# Side-chain edits in a minibinder against a Pseudoxanthomonas Hpt domain-containing protein

The target is an Hpt domain-containing protein from Pseudoxanthomonas.

Target sequence: MKMGREQTPPYPVLAALLGGDGRKMRSILRVFHLSVSKDIEAIEQAAARGQWFVVLRLAHRISIGCRQIGEERMAEELISDVVSAIECARTGAGSFARQFRGARHGLIQVLNLAEAYAAADELDSVA

Starting binder sequence: MSRVEEWFEFLREFSPAEMIKLLSAYRRISGGDMSPEEEEEAIELFEEDFEEWYEILMEVIEDDD

Structure prediction before any mutation:
């Protein structure tokens, strides 16, 4: 970690909640990564079965996790995209999977950043 | 009330507006209405998911490693 620029820690919302405890932040981000990865897979399985209420519940669960770590934009985009994807699938305008692709990609990027933060905490101490 | 509890109460106020949008979308796509009982059950399930995240955070905060 190096001073010399704005002191904005990664995940400032989570840091405020945890008092800047890097070990606890890594624990939360690991649980977030595991839980959301599982829920993304479950969304796809539920959508393939036409279980739209289950899809909505899983999307809401993911959005809460996103807000907890400070990813409010992703949380809002996820809800909007899932609603649109369900409507596309129901009306025959497109498939859920195609319409959900952008949100899925965005969630995977959020997950990758969370994982990188846990590893980068050790790398920052070297730099 | 701890800072964590205040944050979750703040998030809880945002969640109902999104939940209303999700339930409204579900009514449109089902072609039929949720009964009042089904709607209440759905809200309880959404609340359970919110409380699960709260419990996860509190367990990590209370860890004394």
């Amino acid at each position: 970690m190096k001073m010399g620029r704005e002191q904005t820690p990664p995940y400032p919302v989570l840091a405020a909640l945890l008092g800047g405890d890097g070990r606890k932040m890594r624990s939360i981000l690991r649980v977030f990564h595991l839980s959301v990865s599982k829920d993304i897979e479950a969304i796809e399985q539920a959508a393939a079965r036409g279980q739209w209420f289950v899809v909505l519940r899983l999307a809401h669960r993911i959005s809460i996790g996103c807000r907890q770590i400070g990813e409010e934009r992703m949380a809002e985009e996820l809800i909007s995209d899932v609603v649109s994807a369900i409507e596309c699938a129901r009306t025959g305008a497109g498939s859920f999977a195609r319409q959900f692709r952008g949100a899925r990609h965005g969630l995977i990027q959020v997950l990758n950043l969370a994982e990188a933060y846990a590893a980068a905490d050790e790398l920052d101490s070297v730099a | 009330m701890s800072r964590v509890e205040e944050w979750f109460e703040f998030l809880r106020e945002f969640s109902p507006a999104e939940m209303i949008k999700l339930l409204s979308a579900y009514r449109r796509i089902s072609g039929g209405d949720m009964s009042p009982e089904e709607e209440e059950e759905a809200i309880e399930l959404f609340e359970e998911d919110f409380e699960e995240w709260y419990e996860i955070l509190m367990e990590v905060i209370e860890d004394d490693d």

Effects on binding are judged from predicted complexes, so structures and outcomes alike are computed rather than measured.

## Binder helices 2 and 3 and the C-terminal tail

With I29A and F46L in place, the binder is predicted to underperform the parent, meaning the best design so far, here the starting sequence. In the parent, binder I29 lies against target W52, I86 and R90, and binder F46 against target F53, R57 and H60. The variant has no reliable bound pose. Both edits remove nonpolar surface from this patch, which may explain the loss, but their effects cannot be separated.

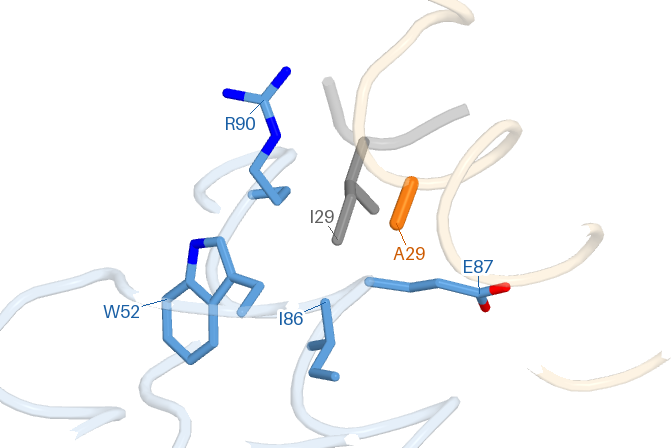
I29A beside target W52, I86, E87 and R90, with the old side chain in gray, the new one in orange and target residues in blue. In every panel, a dashed line is a polar contact in that particular model; a bond that most other predictions lack is treated as absent in the text.

With F8I and W53Y applied, predicted binding is reduced. Binder position 8 makes no lasting contact in either form. Binder W53 rests on target F32, S35, I64, G65 and Q68 and hydrogen-bonds to the backbone of target R61. Tyrosine retains only I64 and G65, although binder L57 gains target Q68. The smaller ring probably fills this site less well, and it does not reproduce the hydrogen bond.

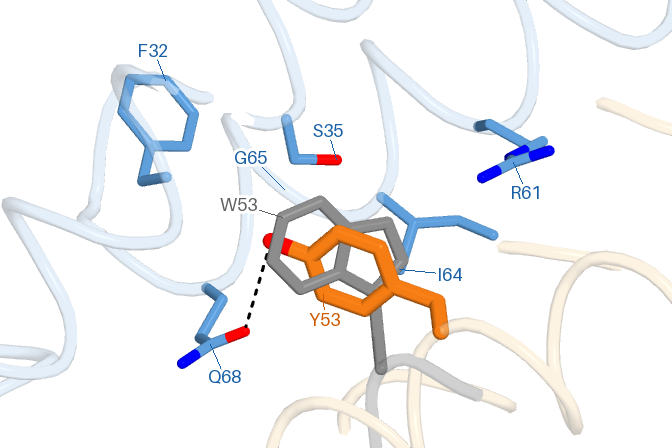
W53Y among target F32, S35, R61, I64, G65 and Q68.

For the variant with A25W, F46K and D65W, the computed strength of binding shrinks sharply. In the parent, binder A25 sits against target V83 and binder D65 forms a salt bridge with target R23. The variant cannot be placed with confidence. Tryptophan may be too large for position 25, and lysine at 46 would bring a positive charge near target R57.

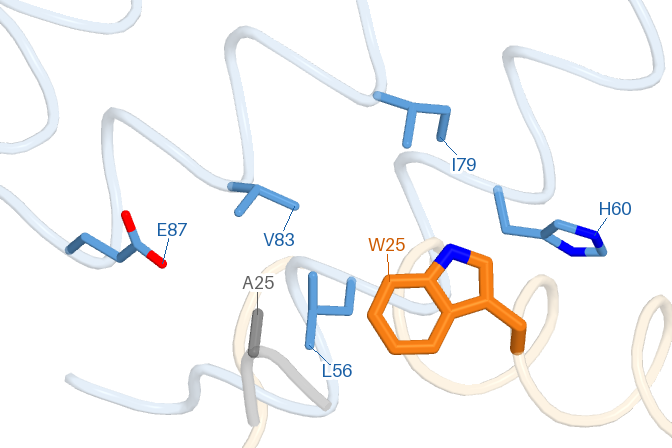
A25W laid onto the parent's pose, near target L56, H60, I79, V83 and E87.

V60I with D65G, compared with the parent, is predicted to preserve affinity, and the parent is retained. Binder V60 contacts target K24, S27 and I28, and isoleucine exchanges K24 for V31. Binder G65 replaces the salt bridge to target R23 with a backbone hydrogen bond, while binder F8 gains target Q68. These exchanges seem to balance, suggesting that the terminal salt bridge is dispensable.

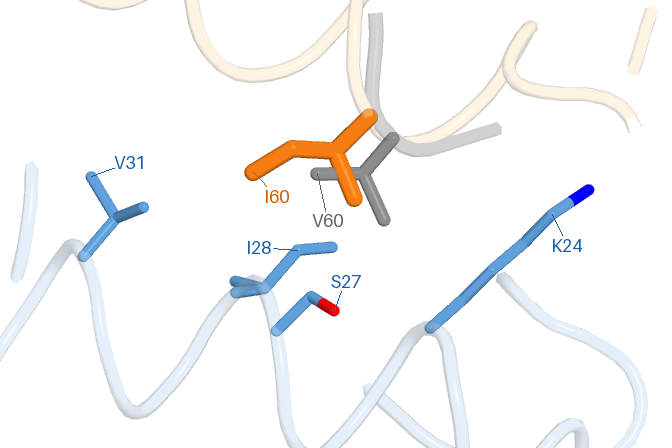
V60I beside target K24, S27, I28 and V31.

A variant with L45V and D65S is built from the parent and is modelled as the weaker binder. No dependable pose emerges. Binder L45 normally reaches target F53 and R57, which the shorter valine may fail to do, and valine is also less suited to a helix. Serine gives up the charge that pairs with target R23, but the earlier tolerance of D65G makes L45V the likelier cause.

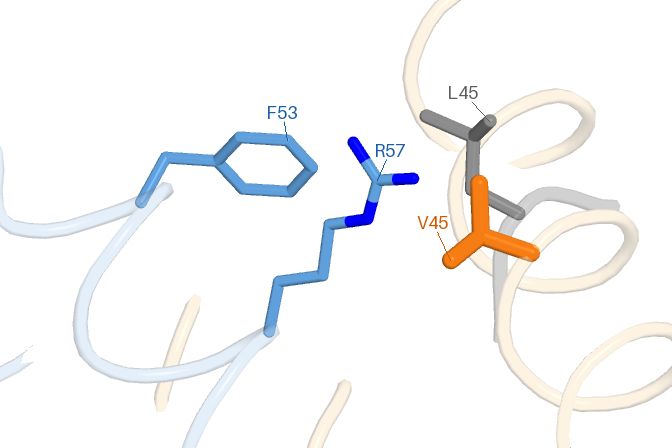
L45V beside target F53 and R57.

With E48G and V60T in place, the binder appears in prediction to match the parent, and neither edit is kept. Binder E48 only grazes target R57, and glycine makes no persistent contact. Binder T60 holds target S27 and I28 but loses K24. Threonine has nearly the shape of valine, which may be enough at this partly polar site.

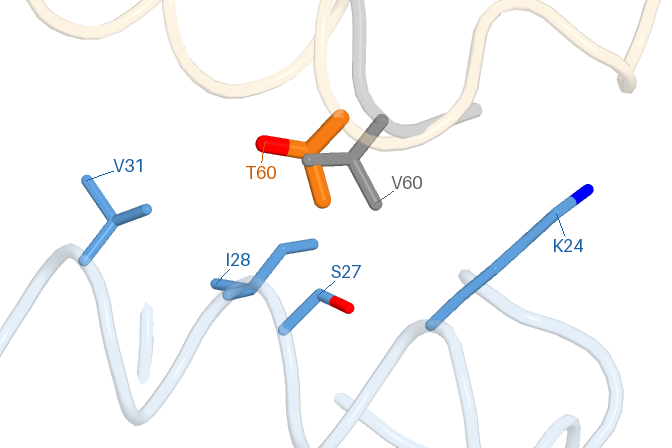
V60T beside target K24, S27, I28 and V31.

## The target surface around R57, H60 and R61

With L22F and D49W applied, binding is expected to be greatly reduced. In the parent, binder L22 fits among target L56, H60 and I79, and binder D49 forms salt bridges with target R57 and R61. The variant's position on the target is uncertain. Both replacements put large rings where the chains already meet, so crowding is a plausible cause.

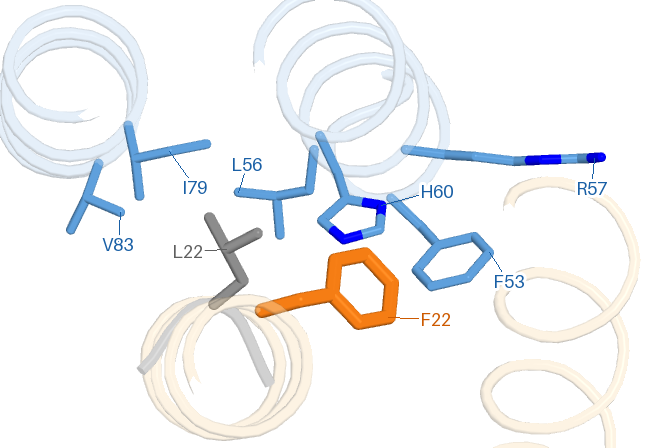
L22F laid onto the parent's pose, near target F53, L56, R57, H60, I79 and V83.

For the variant with F10K, D49A and F50Y, the predicted strength of binding grows greatly, and it becomes the parent. Binder position 10 stays off the interface. Binder A49 gives up both salt bridges and simply rests against target R61, while binder Y50 keeps target I64 and adds H60.

Nearby contacts also shift. The hydrogen bond to target H60 passes from binder S15 to E18, and contact with target L56 passes from binder Y26 to A25. Binder R3 gains target L17, and binder W53 loses target S35. A small, helix-favoring alanine beside the tyrosine may let the helices settle better, but no single edit can be credited.

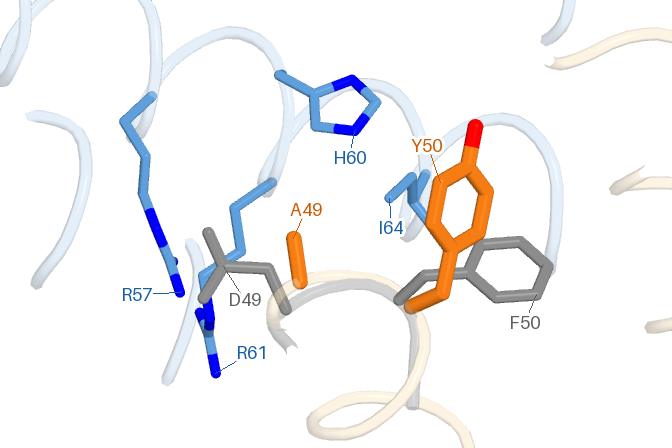
D49A and F50Y beside target R57, H60, R61 and I64.

E48V with L57F, compared with the new parent, is predicted to preserve affinity and is not carried forward. Valine removes the salt bridge that binder E48 now makes with target R57. Binder F57 keeps leucine's contacts with target I28 and Q68 and extends to target L14 and L18. The added nonpolar contact may offset the lost charge pair, or neither may matter much.

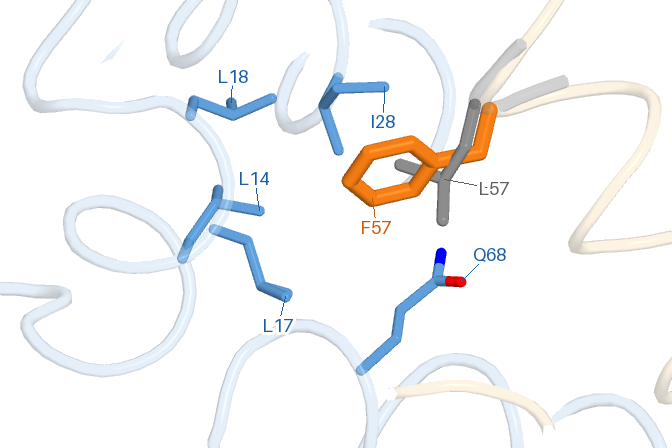
L57F among target L14, L17, L18, I28 and Q68.

A variant with E18F, W53Y and L57H is built from the parent and is modelled as by far the weaker binder. It has no trustworthy pose. Phenylalanine cannot replace the hydrogen bonds from binder E18 to target H60 and S63, or its salt bridge with target R67. W53Y again shrinks the ring facing target F32, I64 and G65, and binder H57 would put a polar group by target I28. Any of these may contribute.

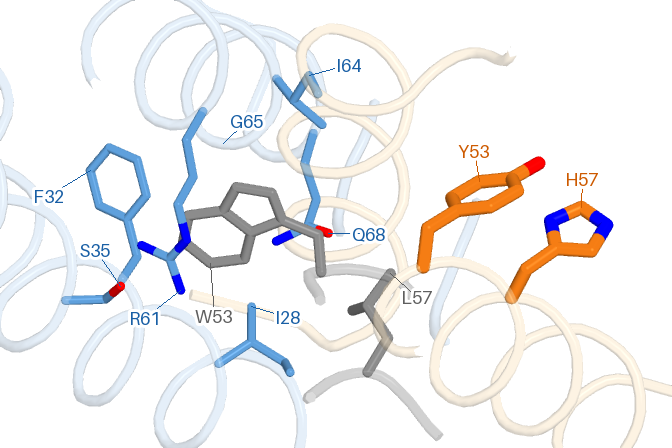
W53Y and L57H laid onto the parent's pose, near target I28, F32, S35, R61, I64, G65 and Q68.

With R3S and A49G in place, the binder is predicted to match the parent, which is retained. Serine loses the hydrogen bond from binder R3 to the backbone of target A16 and only brushes target L17. Binder G49 leaves target R61 and skims I64, while binder E52 and W53 come to rest against R61. These neighbors may compensate for the missing methyl group.

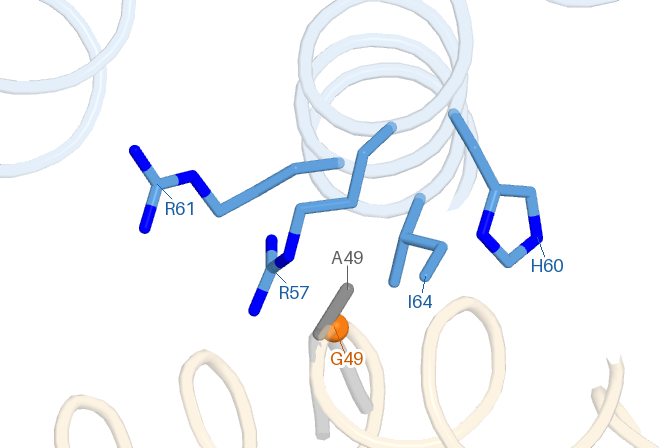
A49G beside target R57, H60, R61 and I64.

With L22Q, A25S and A49R applied, computed binding is severely reduced. No bound arrangement is well supported. The first two edits make binder helix 2 more polar where it covers target L56, I79 and V83. The third puts a long, positive side chain next to target R61. Burial of polar groups, crowding and charge repulsion are all possible causes.

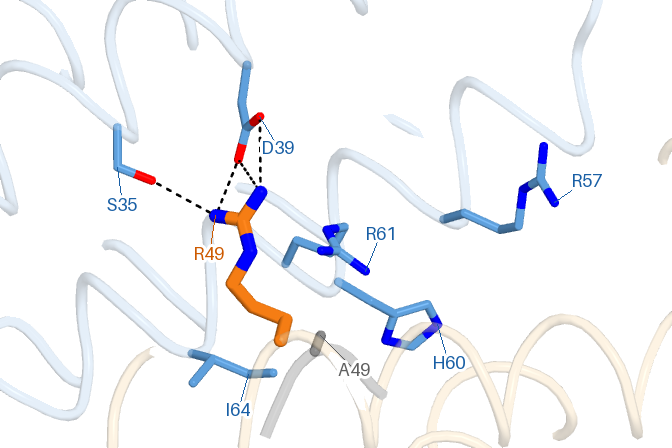
A49R near target S35, D39, R57, H60, R61 and I64.

## Binder helix 1 and the patch around target F53

For the variant with W7S and A42M, the modelled strength of binding shrinks. Binder W7 spans target L17 and Q68, whereas serine reaches only L17. Binder M42 makes fuller contact with target F53 than alanine does, and binder W53 loses target V36. The methionine contact seems insufficient to offset the other changes, though neither edit is tested alone.

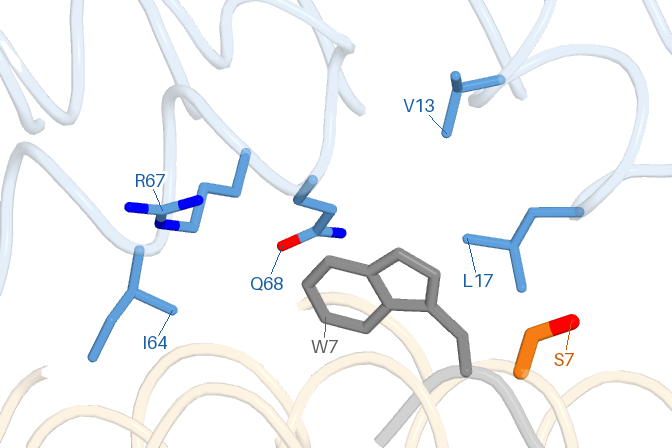
W7S near target V13, L17, I64, R67 and Q68.

The combination of E18N, L22F and I29T is predicted to reduce affinity relative to the parent. Binder N18 makes a hydrogen bond to target R67 in place of glutamate's wider network with H60, S63 and R67. Binder F22 keeps target L56 but loses H60 and I79, and binder T29 keeps target W52 and I86 but loses L56 and R90. Contact thins all along helix 2, which probably accounts for the decline.

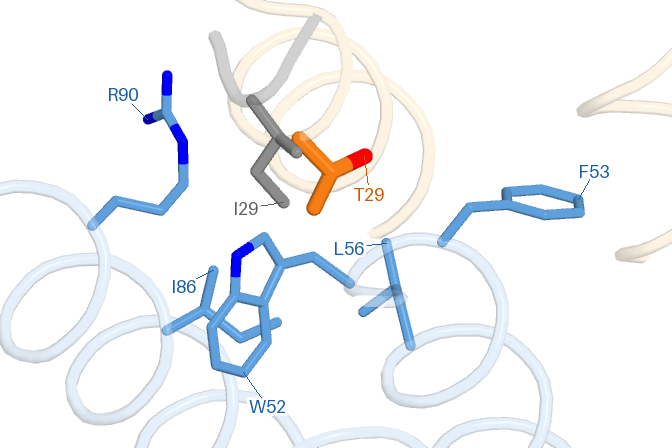
I29T among target W52, F53, L56, I86 and R90.

A variant with W7E, L45I and F46N is built from the parent and is modelled as neither stronger nor weaker, so the parent stands. Binder N46 loses the ring's packing against target F53, L56, R57 and H60 but still hydrogen-bonds to H60. Binder I45 now lies against target R57 and H60. Binder E7 touches target A16 and L17 and leaves Q68, while binder F8 gains target L17 and binder L11 gains target L17 and Q68. Neighboring side chains appear to cover part of what the two aromatic residues vacate.

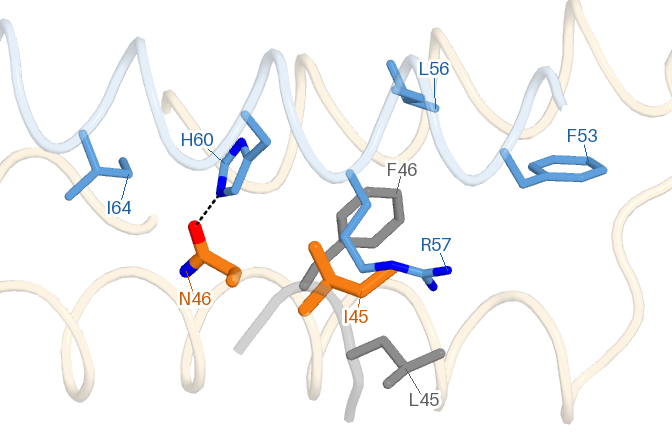
F46N and L45I beside target F53, L56, R57, H60 and I64.

With F46S and E52K in place, the binder is expected to fall far short of the parent. The variant cannot be positioned reliably. Binder E52 forms salt bridges with target R57 and R61, and lysine would turn that attraction into repulsion. Serine also removes the ring at binder position 46. Since one F46N variant is tolerated, the charge reversal is a reasonable suspect, although serine lacks the accompanying L45I and may also be costly.

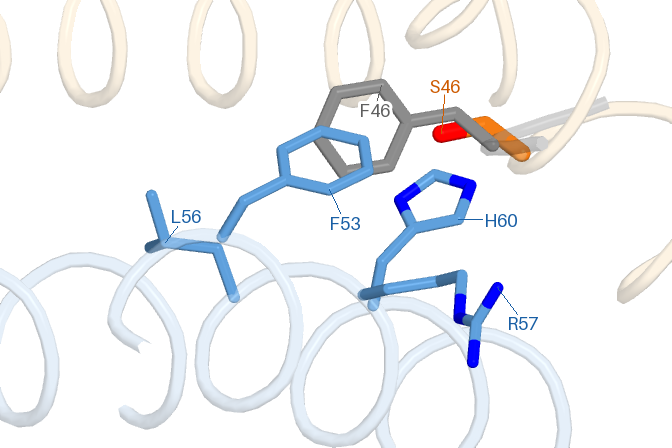
F46S beside target F53, L56, R57 and H60.

## The binder periphery and the surface around target Q68

With F14A and Y54K applied, predicted binding is enhanced, and this variant becomes the parent. Neither binder position has a stable target contact before or after, and the only gain is binder W53 lying against target R61. The contacts do not readily explain the result, which may be an indirect effect on the binder's fold.

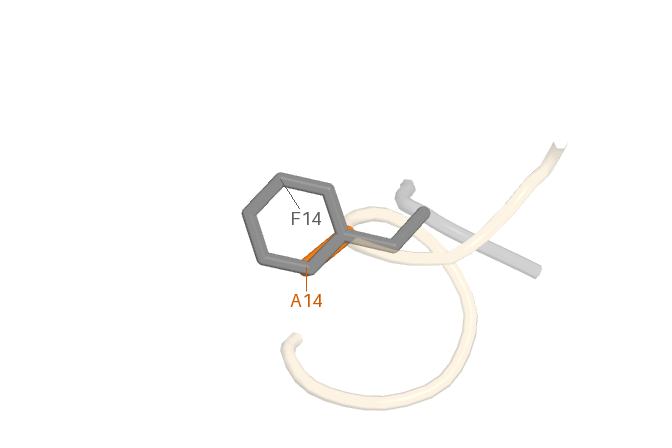
F14A, with no target residue close enough to be drawn.

For the variant with W7F and F8L, the computed strength of binding grows, and both edits are carried forward. Binder F7 meets target V13, L17 and Q68, just as tryptophan does. Binder F8 rests on target I64, whereas leucine only skims I64 and Q68. The smaller nonpolar pair may fit more comfortably, but no added packing accounts for the gain.

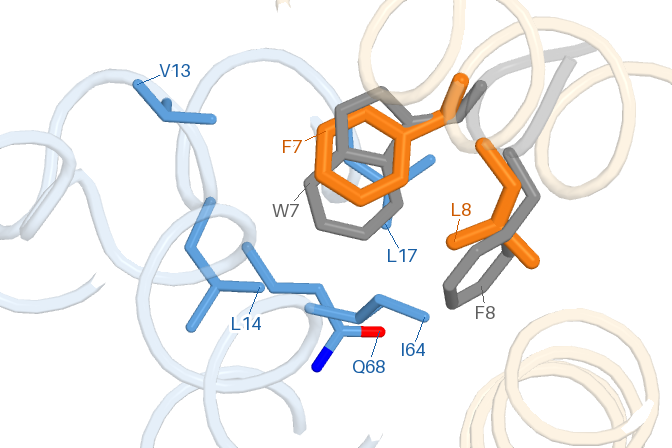
W7F and F8L near target V13, L14, L17, I64 and Q68.

The combination of V4W, F7L and W53Q is predicted to reduce affinity greatly relative to the parent. Binder W4 makes new contact with target L17 and L18, but binder L7 keeps only target L17. Binder Q53 touches target I64 and hydrogen-bonds to Q68, losing the packing against target F32, R61 and G65 and the bond to the R61 backbone. Loss of the indole is a likely contributor, consistent with both W53Y variants.

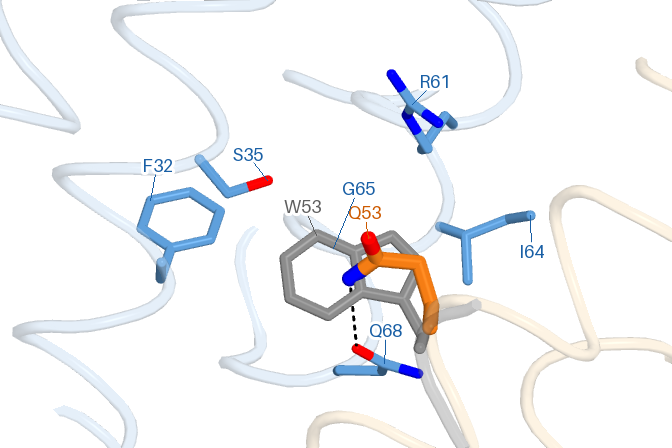
W53Q among target F32, S35, R61, I64, G65 and Q68.

## The interface as a whole

The best design carries W7F, F8L, F10K, F14A, D49A, F50Y and Y54K. It is predicted to bind far better than the starting design, and its interface is modelled with confidence.

Final binder sequence: MSRVEEFLEKLREASPAEMIKLLSAYRRISGGDMSPEEEEEAIELFEEAYEEWKEILMEVIEDDD

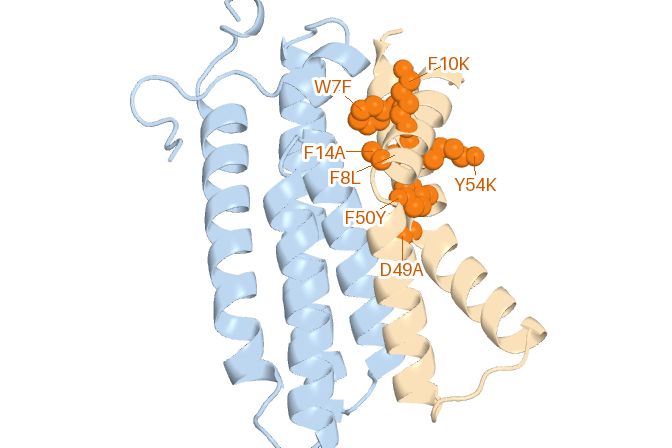
The final complex, with the target in pale blue, the binder in pale orange and side chains that differ from the start as orange spheres.

Because every variant combines edits, preferences at single positions are inferences. The predictions favor tryptophan at binder position 53, covering target F32, I64 and G65 and bonding to the backbone of target R61. Every variant that replaces it fares worse. On binder helix 2, they favor glutamate at 18 for target H60, S63 and R67, followed by nonpolar residues of matched size: leucine at 22, alanine at 25 and isoleucine at 29. These cover the target surface formed by W52, L56, I79, V83 and I86.

Opposite target R57, H60 and R61, the favored binder has leucine or isoleucine at 45, a small residue at 49, tyrosine at 50 and glutamate at 52. Binder positions 7 and 46 are well served by phenylalanine, although a variant with polar residues at both holds level as neighboring contacts shift. Binder positions 3, 48, 60 and 65 accept substitutions, and position 57 accepts leucine or phenylalanine. Replacing aromatic residues off the interface, at binder positions 10, 14 and 54, accompanies predicted gains.

The predictions disfavor designs with bulky or polar replacements at binder positions 22 and 25, a shortened side chain at 29, a large one at 49, or a positive charge at 46, 49 or 52, where the binder faces the target's arginines.